Side-chain mutations in a nanobody modelled against a bacterial DNA polymerase

The target was a DNA-directed DNA polymerase from Bacteria candidate phyla, or possibly one domain of it: MIYIVHGDDISKSRILIQNQQKKLNIESRIEIDITNVTPEEIYEKSHSNDLFNNPPFMVLNITSAGKTNMDKYIEMLEKAPIATTIIILSGKSLPQTNIFIKNAERLKARINANEMVPQSNIFAFVDAVFYRQREKAYSELSKLLKDQVSSFEILSMFFYGLRTLSSAKFSSASFSKLHNFVKRKALSQANLFTENQIKEIFEELRIIDMKSKLSEISEELLIPMAIEKVLNS

The starting binder was a nanobody, numbered sequentially along its chain like the target: QVQLVESGGGLVQAGGSLRLSCAASGSISEILISGWYRQAPGKQRELVATIDDGGSTYYADSVKGRFTISRDNAKNTVYLQMNSLKPEDTAVYYCRHLIQKGDEGLFYWGQGTQVTVSS

Modelled complex:
Amino acid sequence: MIYIVHGDDISKSRILIQNQQKKLNIESRIEIDITNVTPEEIYEKSHSNDLFNNPPFMVLNITSAGKTNMDKYIEMLEKAPIATTIIILSGKSLPQTNIFIKNAERLKARINANEMVPQSNIFAFVDAVFYRQREKAYSELSKLLKDQVSSFEILSMFFYGLRTLSSAKFSSASFSKLHNFVKRKALSQANLFTENQIKEIFEELRIIDMKSKLSEISEELLIPMAIEKVLNS
Amino acid sequence: QVQLVESGGGLVQAGGSLRLSCAASGSISEILISGWYRQAPGKQRELVATIDDGGSTYYADSVKGRFTISRDNAKNTVYLQMNSLKPEDTAVYYCRHLIQKGDEGLFYWGQGTQVTVSS
């Protein structure tokens, strides 16, 4: 059975592949980038059951295929045994003129398109923290967590925000190289902190960062602790 | 339009090595954070490693000392060197960038690349 799974929401595409593999009770899969394989190798792998006579589960990644002639690849895919599962995967939205889409009926393929929805803006969170807006900071944190942004990525952006407002506060040479939107916000935020508060916040966040790397703080508490260190300084 | 493409995955025996690459293309002002995530069958996606624009890194405990993240800003590319691979490292590996686009900081994901470590 052949599936064409495409679109820029790769996480959703990968979940579909994982769910199909689990449904078929297949513990391993063959994942191949099409630029690294010949049509003949696809044919060979699609016909090669494992030592227990289980049919293959294959993911053929075509994202990087470019303008290479795919006619022979289509021919080999058409010859795949019905028991073999082949997922033709693209990280791009495929137009109707794409050779795999045009040949989907010939391949008896099912098509799934997964397109991204808008993601949370991490700068909305960082600005809420350094404008000392407690309620908004936690509201924006909730959005980031629902979008599965890791606590370590969020913590890195605390250091980014702190370096940025420090460059404004201390008039460093690096400040002049920032984008105009960043400069304007950094100047406004810097007015809410003294030099000593900035230094204290750096030290407190460094301790939190060190403890997180030593697994001494739970990930659920990491960011709330960082927020309160900024807000209570 | 920003797109991230992983490469370098595959099948390797336990104790072996792989190097993953993730190239970013499209309208990119600046990459603020680069990272690698992985998802094993039936498990939640987990953070593997991050590197920020200043070169500060984070590693999950399960990969410390075995994996090394690096970035090449001129090529908009992040790498994951994976050494001393174990069957437990079997997963789909995703790159992820936090990219500044004007006044917004937005996360972009790669398509994922399969890493399979056999006993």
């Amino acid at each position: 059975m052949i599936y064409i799974v495409h679109g820029d929401d790769i996480s959703k595409s990968r979940i579909l592949i994982q769910n199909q593999q689990k449904k078929l009770n297949i513990e391993s899969r063959i994942e191949i980038d099409i630029t690294n394989v010949t049509p003949e190798e696809i044919y060979e792998k699609s016909h090669s059951n494992d030592l227990f006579n289980n049919p293959p589960f294959m993911v053929l990644n075509i994202t990087s295929a470019g303008k290479t002639n795919m006619d022979k690849y289509i021919e080999m895919l058409e010859k795949a045994p019905i028991a073999t599962t082949i997922i033709i995967l693209s990280g791009k939205s495929l137009p109707q003129t794409n050779i795999f889409i045009k040949n989907a009926e010939r391949l008896k393929a099912r098509i799934n398109a997964n397109e991204m929805v808008p993601q949370s803006n991490i700068f909305a969170f960082v600005d809420a923290v350094f404008y000392r807006q407690r309620e908004k900071a936690y509201s924006e944190l909730s959005k980031l967590l629902k979008d599965q942004v890791s606590s370590f990525e969020i913590l890195s952006m605390f250091f980014y925000g702190l370096r940025t407002l420090s460059s404004a506060k201390f008039s460093s040479a690096s400040f002049s190289k920032l984008h105009n939107f960043v400069k304007r916000k950094a100047l406004s935020q810097a007015n809410l902190f003294t030099e000593n508060q900035i230094k204290e916040i750096f030290e407190e966040l460094r301790i939190i960062d060190m403890k997180s790397k030593l697994s001494e703080i739970s990930e659920e508490l990491l960011i709330p602790m960082a927020i309160e260190k900024v807000l209570n300084s | 339009q920003v797109q991230l493409v992983e490469s370098g995955g595959g099948l390797v025996q336990a104790g072996g090595s792989l190097r993953l690459s993730c190239a970013a293309s499209g309208s990119i002002s600046e990459i603020l954070i680069s990272g690698w995530y992985r998802q094993a069958p039936g498990k939640q996606r987990e953070l593997v490693a991050t590197i920020d624009d200043g070169g500060s890194t984070y590693y999950a405990d399960s990969v410390k000392g075995r994996f090394t993240i690096s970035r090449d800003n001129a090529k908009n590319t992040v790498y994951l060197q994976m050494n001393s691979l174990k069957p437990e490292d079997t997963a789909v590996y995703y790159c992820r960038h936090l990219i500044q686009k004007g006044d917004e900081g937005l996360f972009y994901w790669g398509q994922g690349t399969q890493v399979t470590v056999s006993s």

All structures and binding outcomes described here were predicted computationally, not measured.

The first step changed Leu32 to Tyr in the binder's CDR1, where the leucine lay against target Phe123, Met157 and Tyr160. With this mutation, binding was predicted to be comparable, and the starting design remained the reference. The tyrosine met the same residues, suggesting that this hydrophobic patch had room for a ring but gained little from it.

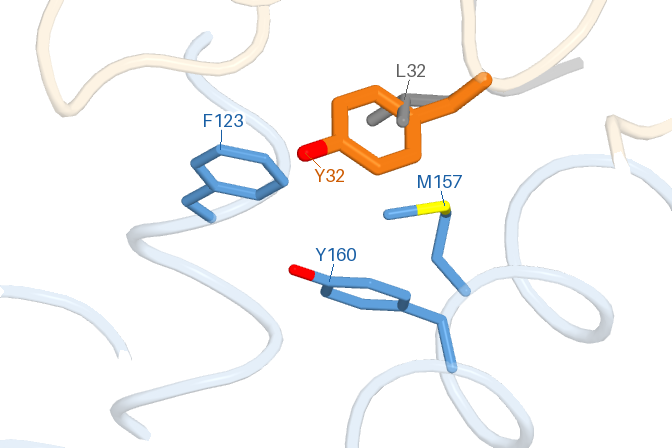
Leu32 to Tyr beside target Phe123, Met157 and Tyr160, with the old side chain gray, the new one orange and target residues blue. The close-ups each come from a single predicted structure, whose polar contacts are dashed; the text counts only contacts that most of the models share.

The second step changed Gly54 to Ala in CDR2, where the glycine had no stable contact with the target. After this mutation, the predicted affinity was higher, and the variant became the reference. The new methyl group only grazed target Arg163, so the gain may have owed more to a less flexible loop than to direct contact.

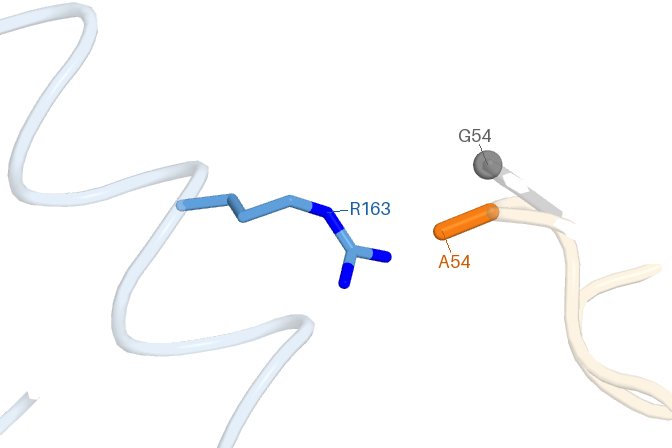
Gly54 to Ala beside target Arg163.

Next, Leu32 to Arg was combined with Arg96 to Ile in CDR3. The leucine sat on the target's hydrophobic patch, while Arg96 formed a salt bridge with target Glu153. This variant showed far poorer predicted binding and was discarded. It could not be placed reliably on the target. A charge among nonpolar groups, the missing salt bridge, or both could have been responsible.

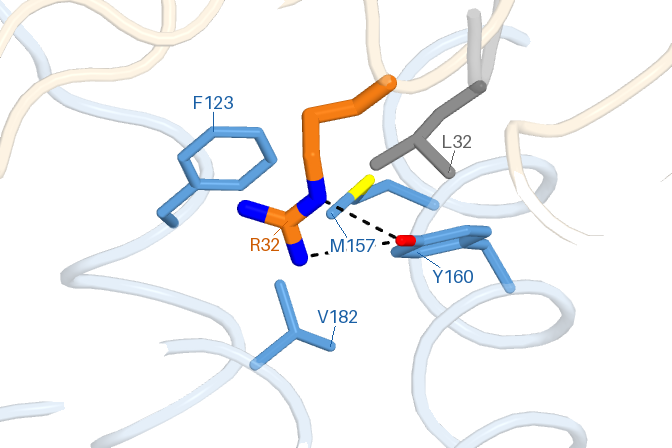
Leu32 to Arg with target Phe123, Met157, Tyr160 and Val182.

The fourth step changed Leu98 to Val and Glu104 to Ser, both in CDR3. The leucine had contacted target Ile122 and Met157, and the glutamate had rested against target Asn121. The binder bearing both mutations was predicted to outperform the reference and replaced it. Val98 only brushed target Ile122 and Glu153, Ser104 formed a hydrogen bond to Asn121, and binder Phe107 now reached target Leu144. The hydrogen bond or a closer seating of the loop may have helped, but neither mutation was tested alone.

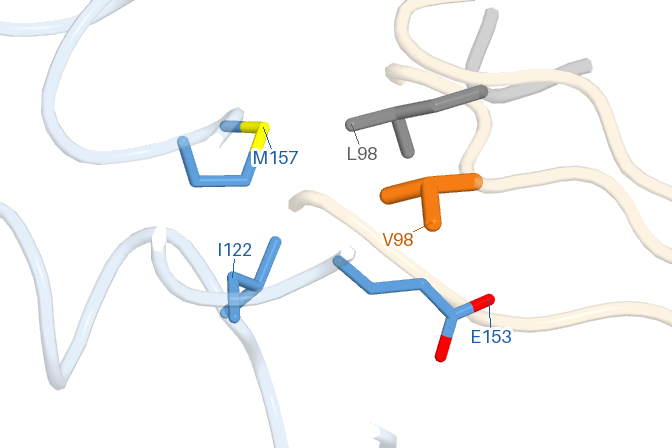
Leu98 to Val with target Ile122, Glu153 and Met157.

Further along CDR3, Phe107 to Ile was paired with Tyr108 to Leu. Phe107 nestled against target Ile122, Leu144 and Val149, and its backbone was hydrogen-bonded to target Gln119, which Tyr108 touched lightly. With these mutations, binding was expected to be far poorer, so the reference stood. Neither new residue held a stable contact, the binder shifted, and framework contacts with target Ser11, Arg14 and Gln18 disappeared. Removing the rings probably deprived the loop of an anchor.

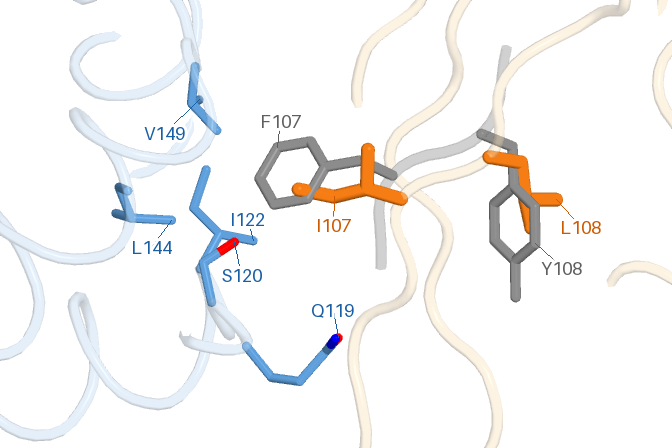
Phe107 to Ile and Tyr108 to Leu with target Gln119, Ile122, Leu144 and Val149.

The sixth step changed Asp103 to Glu, at a CDR3 position lying against target Phe181. After this mutation, the computed affinity was about the same, and the reference was kept. Glutamate still touched Phe181, apparently gaining nothing from its length. Some contacts made by binder Gln39 and Gln111 were lost at no evident cost.

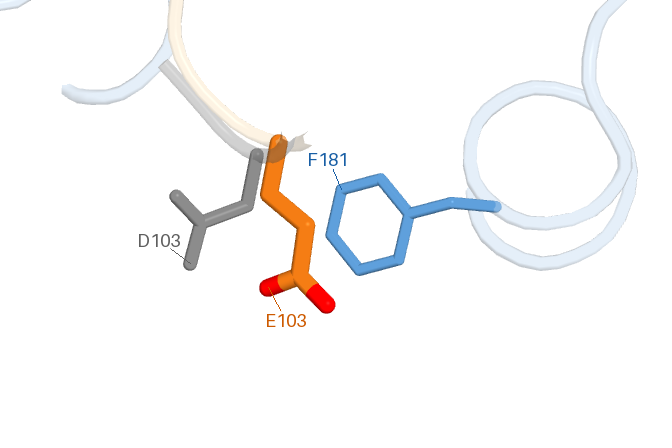
Asp103 to Glu beside target Phe181.

The same neighbour of target Phe181 was then changed from Asp103 to Asn. This variant showed essentially unchanged binding in the prediction and was not carried forward. The neutral amide preserved the contact, which suggested that a negative charge was unnecessary there.

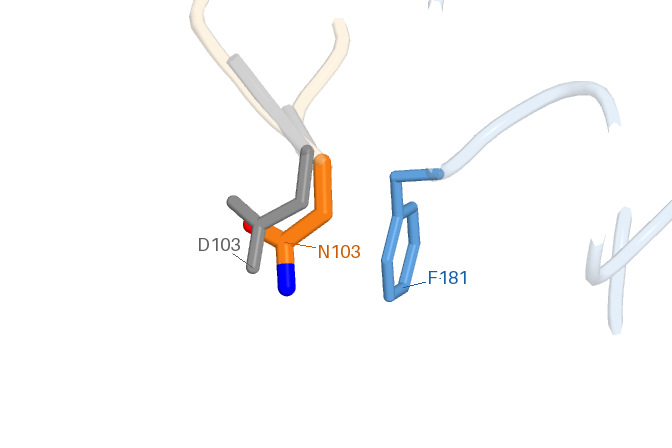
Asp103 to Asn beside target Phe181.

The eighth step combined Arg96 to Val with Asp103 to Ile, replacing the salt-bridge partner of target Glu153 and the residue beside target Phe181. The binder bearing this pair was predicted to fall far short of the reference and was dropped. No dependable bound arrangement emerged. Since position 103 had tolerated other substitutions, loss of the salt bridge was the likelier cause, although the branched isoleucine could also have disturbed the loop.

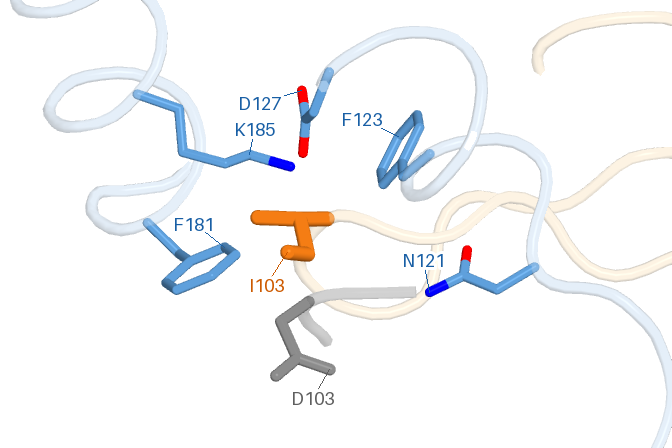
Asp103 to Ile, with the variant overlaid on the earlier design's pose, near target Asn121, Phe123, Asp127, Phe181 and Lys185.

Ser104 to Tyr was then made together with Phe107 to Tyr. The serine had been hydrogen-bonded to target Asn121, and the phenylalanine ring had lain among target Ile122, Leu144 and Val149. With both tyrosines in place, binding was predicted to be much weaker, and the reference was retained. Tyr104 touched Asn121 without the hydrogen bond, while Tyr107 kept Val149 but left Ile122 and Leu144 for target Pro118. The binder shifted, and its Gly105 backbone lost a hydrogen bond to Asn121. Bulk at position 104 or a hydroxyl in the nonpolar site may have displaced the loop.

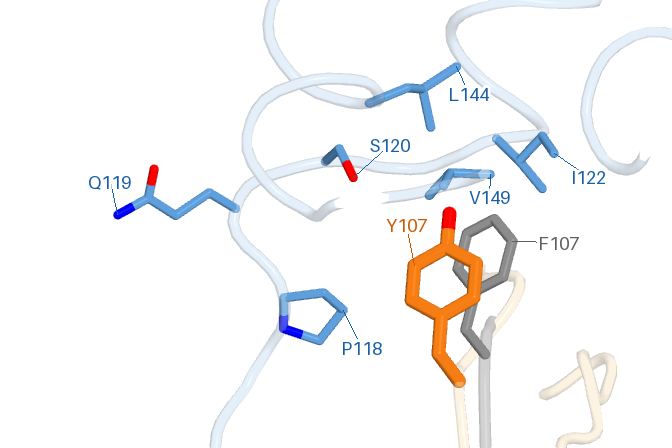
Phe107 to Tyr with target Pro118, Ile122, Leu144 and Val149.

The tenth step changed only Phe107 to Val, removing the ring from that same nonpolar site. After this mutation, the modelled affinity was far lower, and phenylalanine was kept. Valine touched target Ser120 and Val149 and formed a main-chain hydrogen bond with Ser120, but the contacts with target Gln119, Ile122 and Leu144 were gone. This isolated the importance of position 107, where valine was probably too small to fill the site.

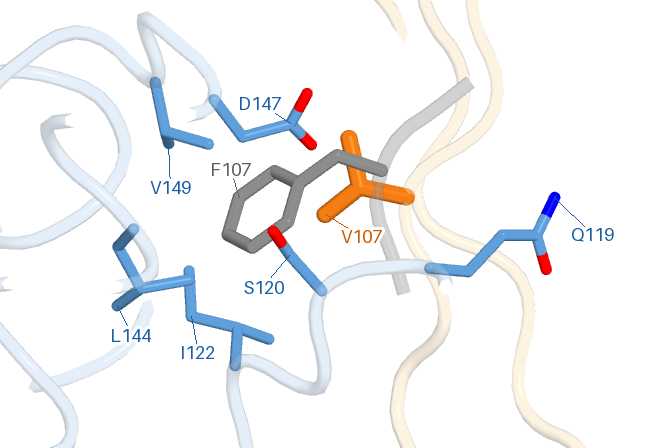
Phe107 to Val with target Gln119, Ser120, Ile122, Leu144 and Val149.

Next came Ile33 to Trp in CDR1, along with Asp103 to Phe. The isoleucine had lain against target Glu153, Ser156 and Met157, and the aspartate against target Phe181. The double variant showed similar predicted binding and was not adopted. In a shifted pose, Trp33 exchanged Met157 for target Phe152 and formed a hydrogen bond to Ser156, while Phe103 stayed on Phe181. New CDR2 contacts appeared as framework contacts vanished, so gains and losses may have cancelled.

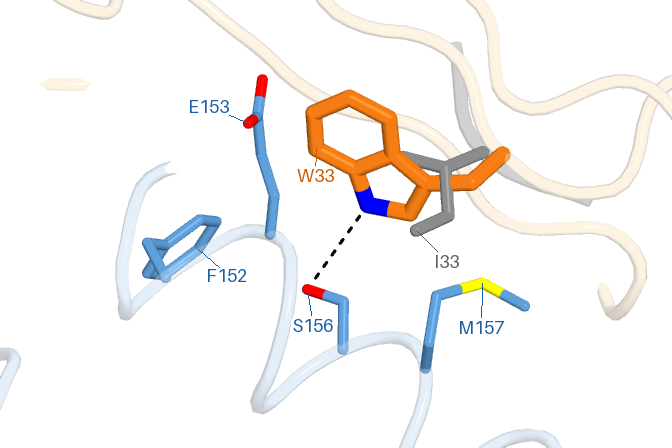
Ile33 to Trp with target Phe152, Glu153, Ser156 and Met157.

The twelfth step paired Ile33 to Leu, again facing target Glu153, Ser156 and Met157, with Gln100 to Met in CDR3, where the glutamine touched target Phe123. The binder bearing these mutations surpassed the reference in predicted binding and took its place. Leu33 kept the same partners, whereas Met100 retained Phe123 and added target His179, Phe181 and Val182. Elsewhere, binder Asp61 gained a hydrogen bond to target Ser215. A flexible, nonpolar methionine plausibly suited this aromatic-rich surface better than an amide, although its effect was not separated from that of Leu33.

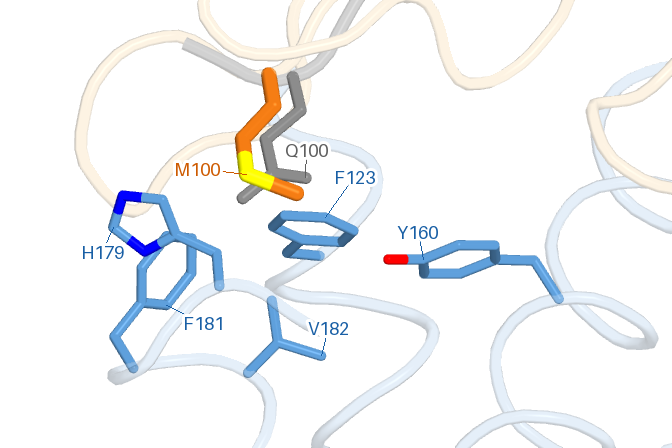
Gln100 to Met with target Phe123, His179, Phe181 and Val182.

Asp52 to Tyr in CDR2 was then combined with Gly105 to Leu in CDR3. The aspartate formed a salt bridge with target Arg163, and the glycine backbone was hydrogen-bonded to target Asn121 and the main chain of Ile122. With these mutations, binding was expected to be far poorer, and neither was kept. The variant had no reliable pose, so contacts could not explain the result. Loss of the charge pair and crowding between the backbones were both plausible.

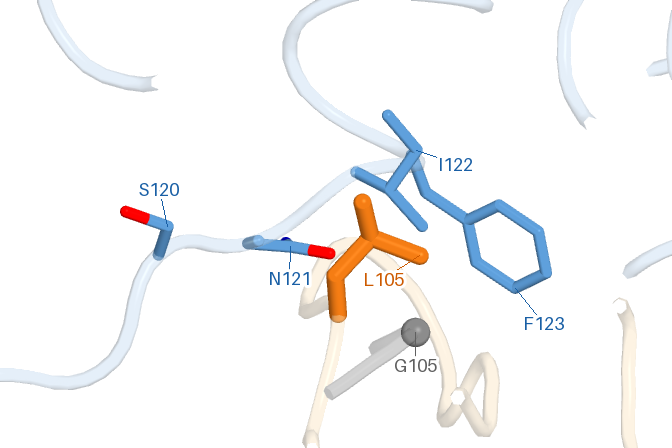
Gly105 to Leu, with the variant overlaid on the earlier design's pose, near target Ser120, Asn121, Ile122 and Phe123.

The fourteenth step changed Leu33 to Met and Gly105 to Ser. The leucine had contacted target Glu153, Ser156 and Met157, and the glycine had held target Asn121 and Ile122 through its backbone. After these mutations, the predicted affinity was much lower, and the reference stood. Ser105 preserved the backbone bonds and touched target Phe123, but Met33 lacked the Met157 contact. Binder Ser104 and Asp61 also lost their hydrogen bonds to the target, and binder Met100 parted from target Val182. Even a small side chain at position 105 may have unsettled the loop, though Met33 could have shared the blame.

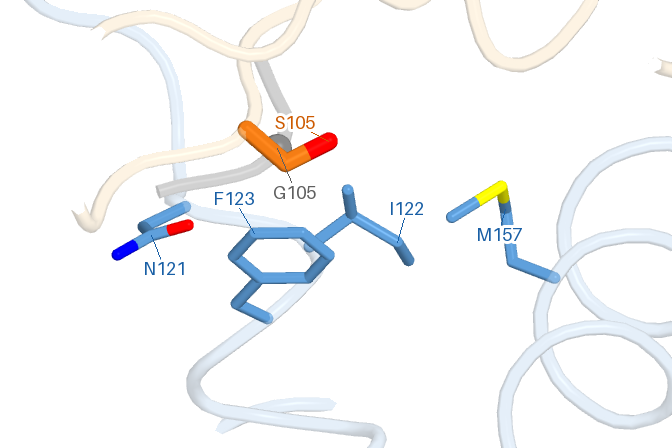
Gly105 to Ser, with the old binder overlaid on the new pose, near target Asn121, Ile122, Phe123 and Met157.

The best design, predicted to bind far better than the starting nanobody and with a confidently modelled interface, carried Ile33 to Leu, Gly54 to Ala, Leu98 to Val, Gln100 to Met and Glu104 to Ser: QVQLVESGGGLVQAGGSLRLSCAASGSISEILLSGWYRQAPGKQRELVATIDDAGSTYYADSVKGRFTISRDNAKNTVYLQMNSLKPEDTAVYYCRHVIMKGDSGLFYWGQGTQVTVSS

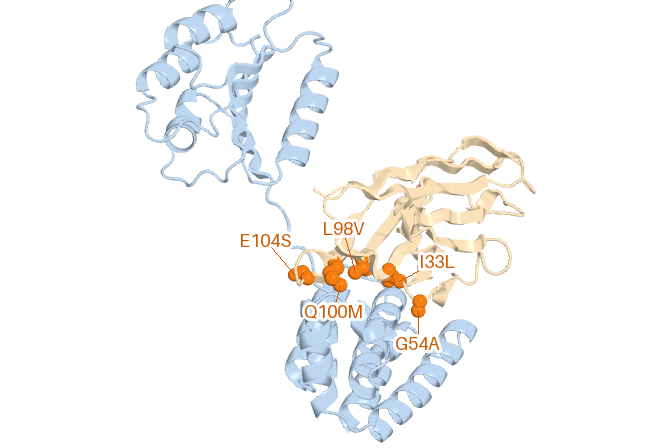
The final complex, with the target pale blue, the binder pale orange and side chains differing from the start as orange spheres.

Overall, the predictions favored a binder whose CDR3 covered the target's nonpolar surfaces. The clearest preference was for Phe107 against target Ile122, Leu144 and Val149. Paired mutations supported Met100 near target Phe123 and Phe181 together with Leu33, and a compact Val98 together with Ser104, which bonded to target Asn121. Alanine was preferred to glycine at position 54. The favored designs also kept a hydrophobic residue at position 32, Arg96 opposite target Glu153, Asp52 and Asp53 opposite target Arg163, and Gly105 against the target backbone, while position 103 accepted several side chains. The predictions argued against shrinking Phe107 and, less conclusively because these mutations came in pairs, against tyrosines at 104 and 107, arginine at 32, a side chain at 105, or removal of the salt bridges made by Arg96 and Asp52.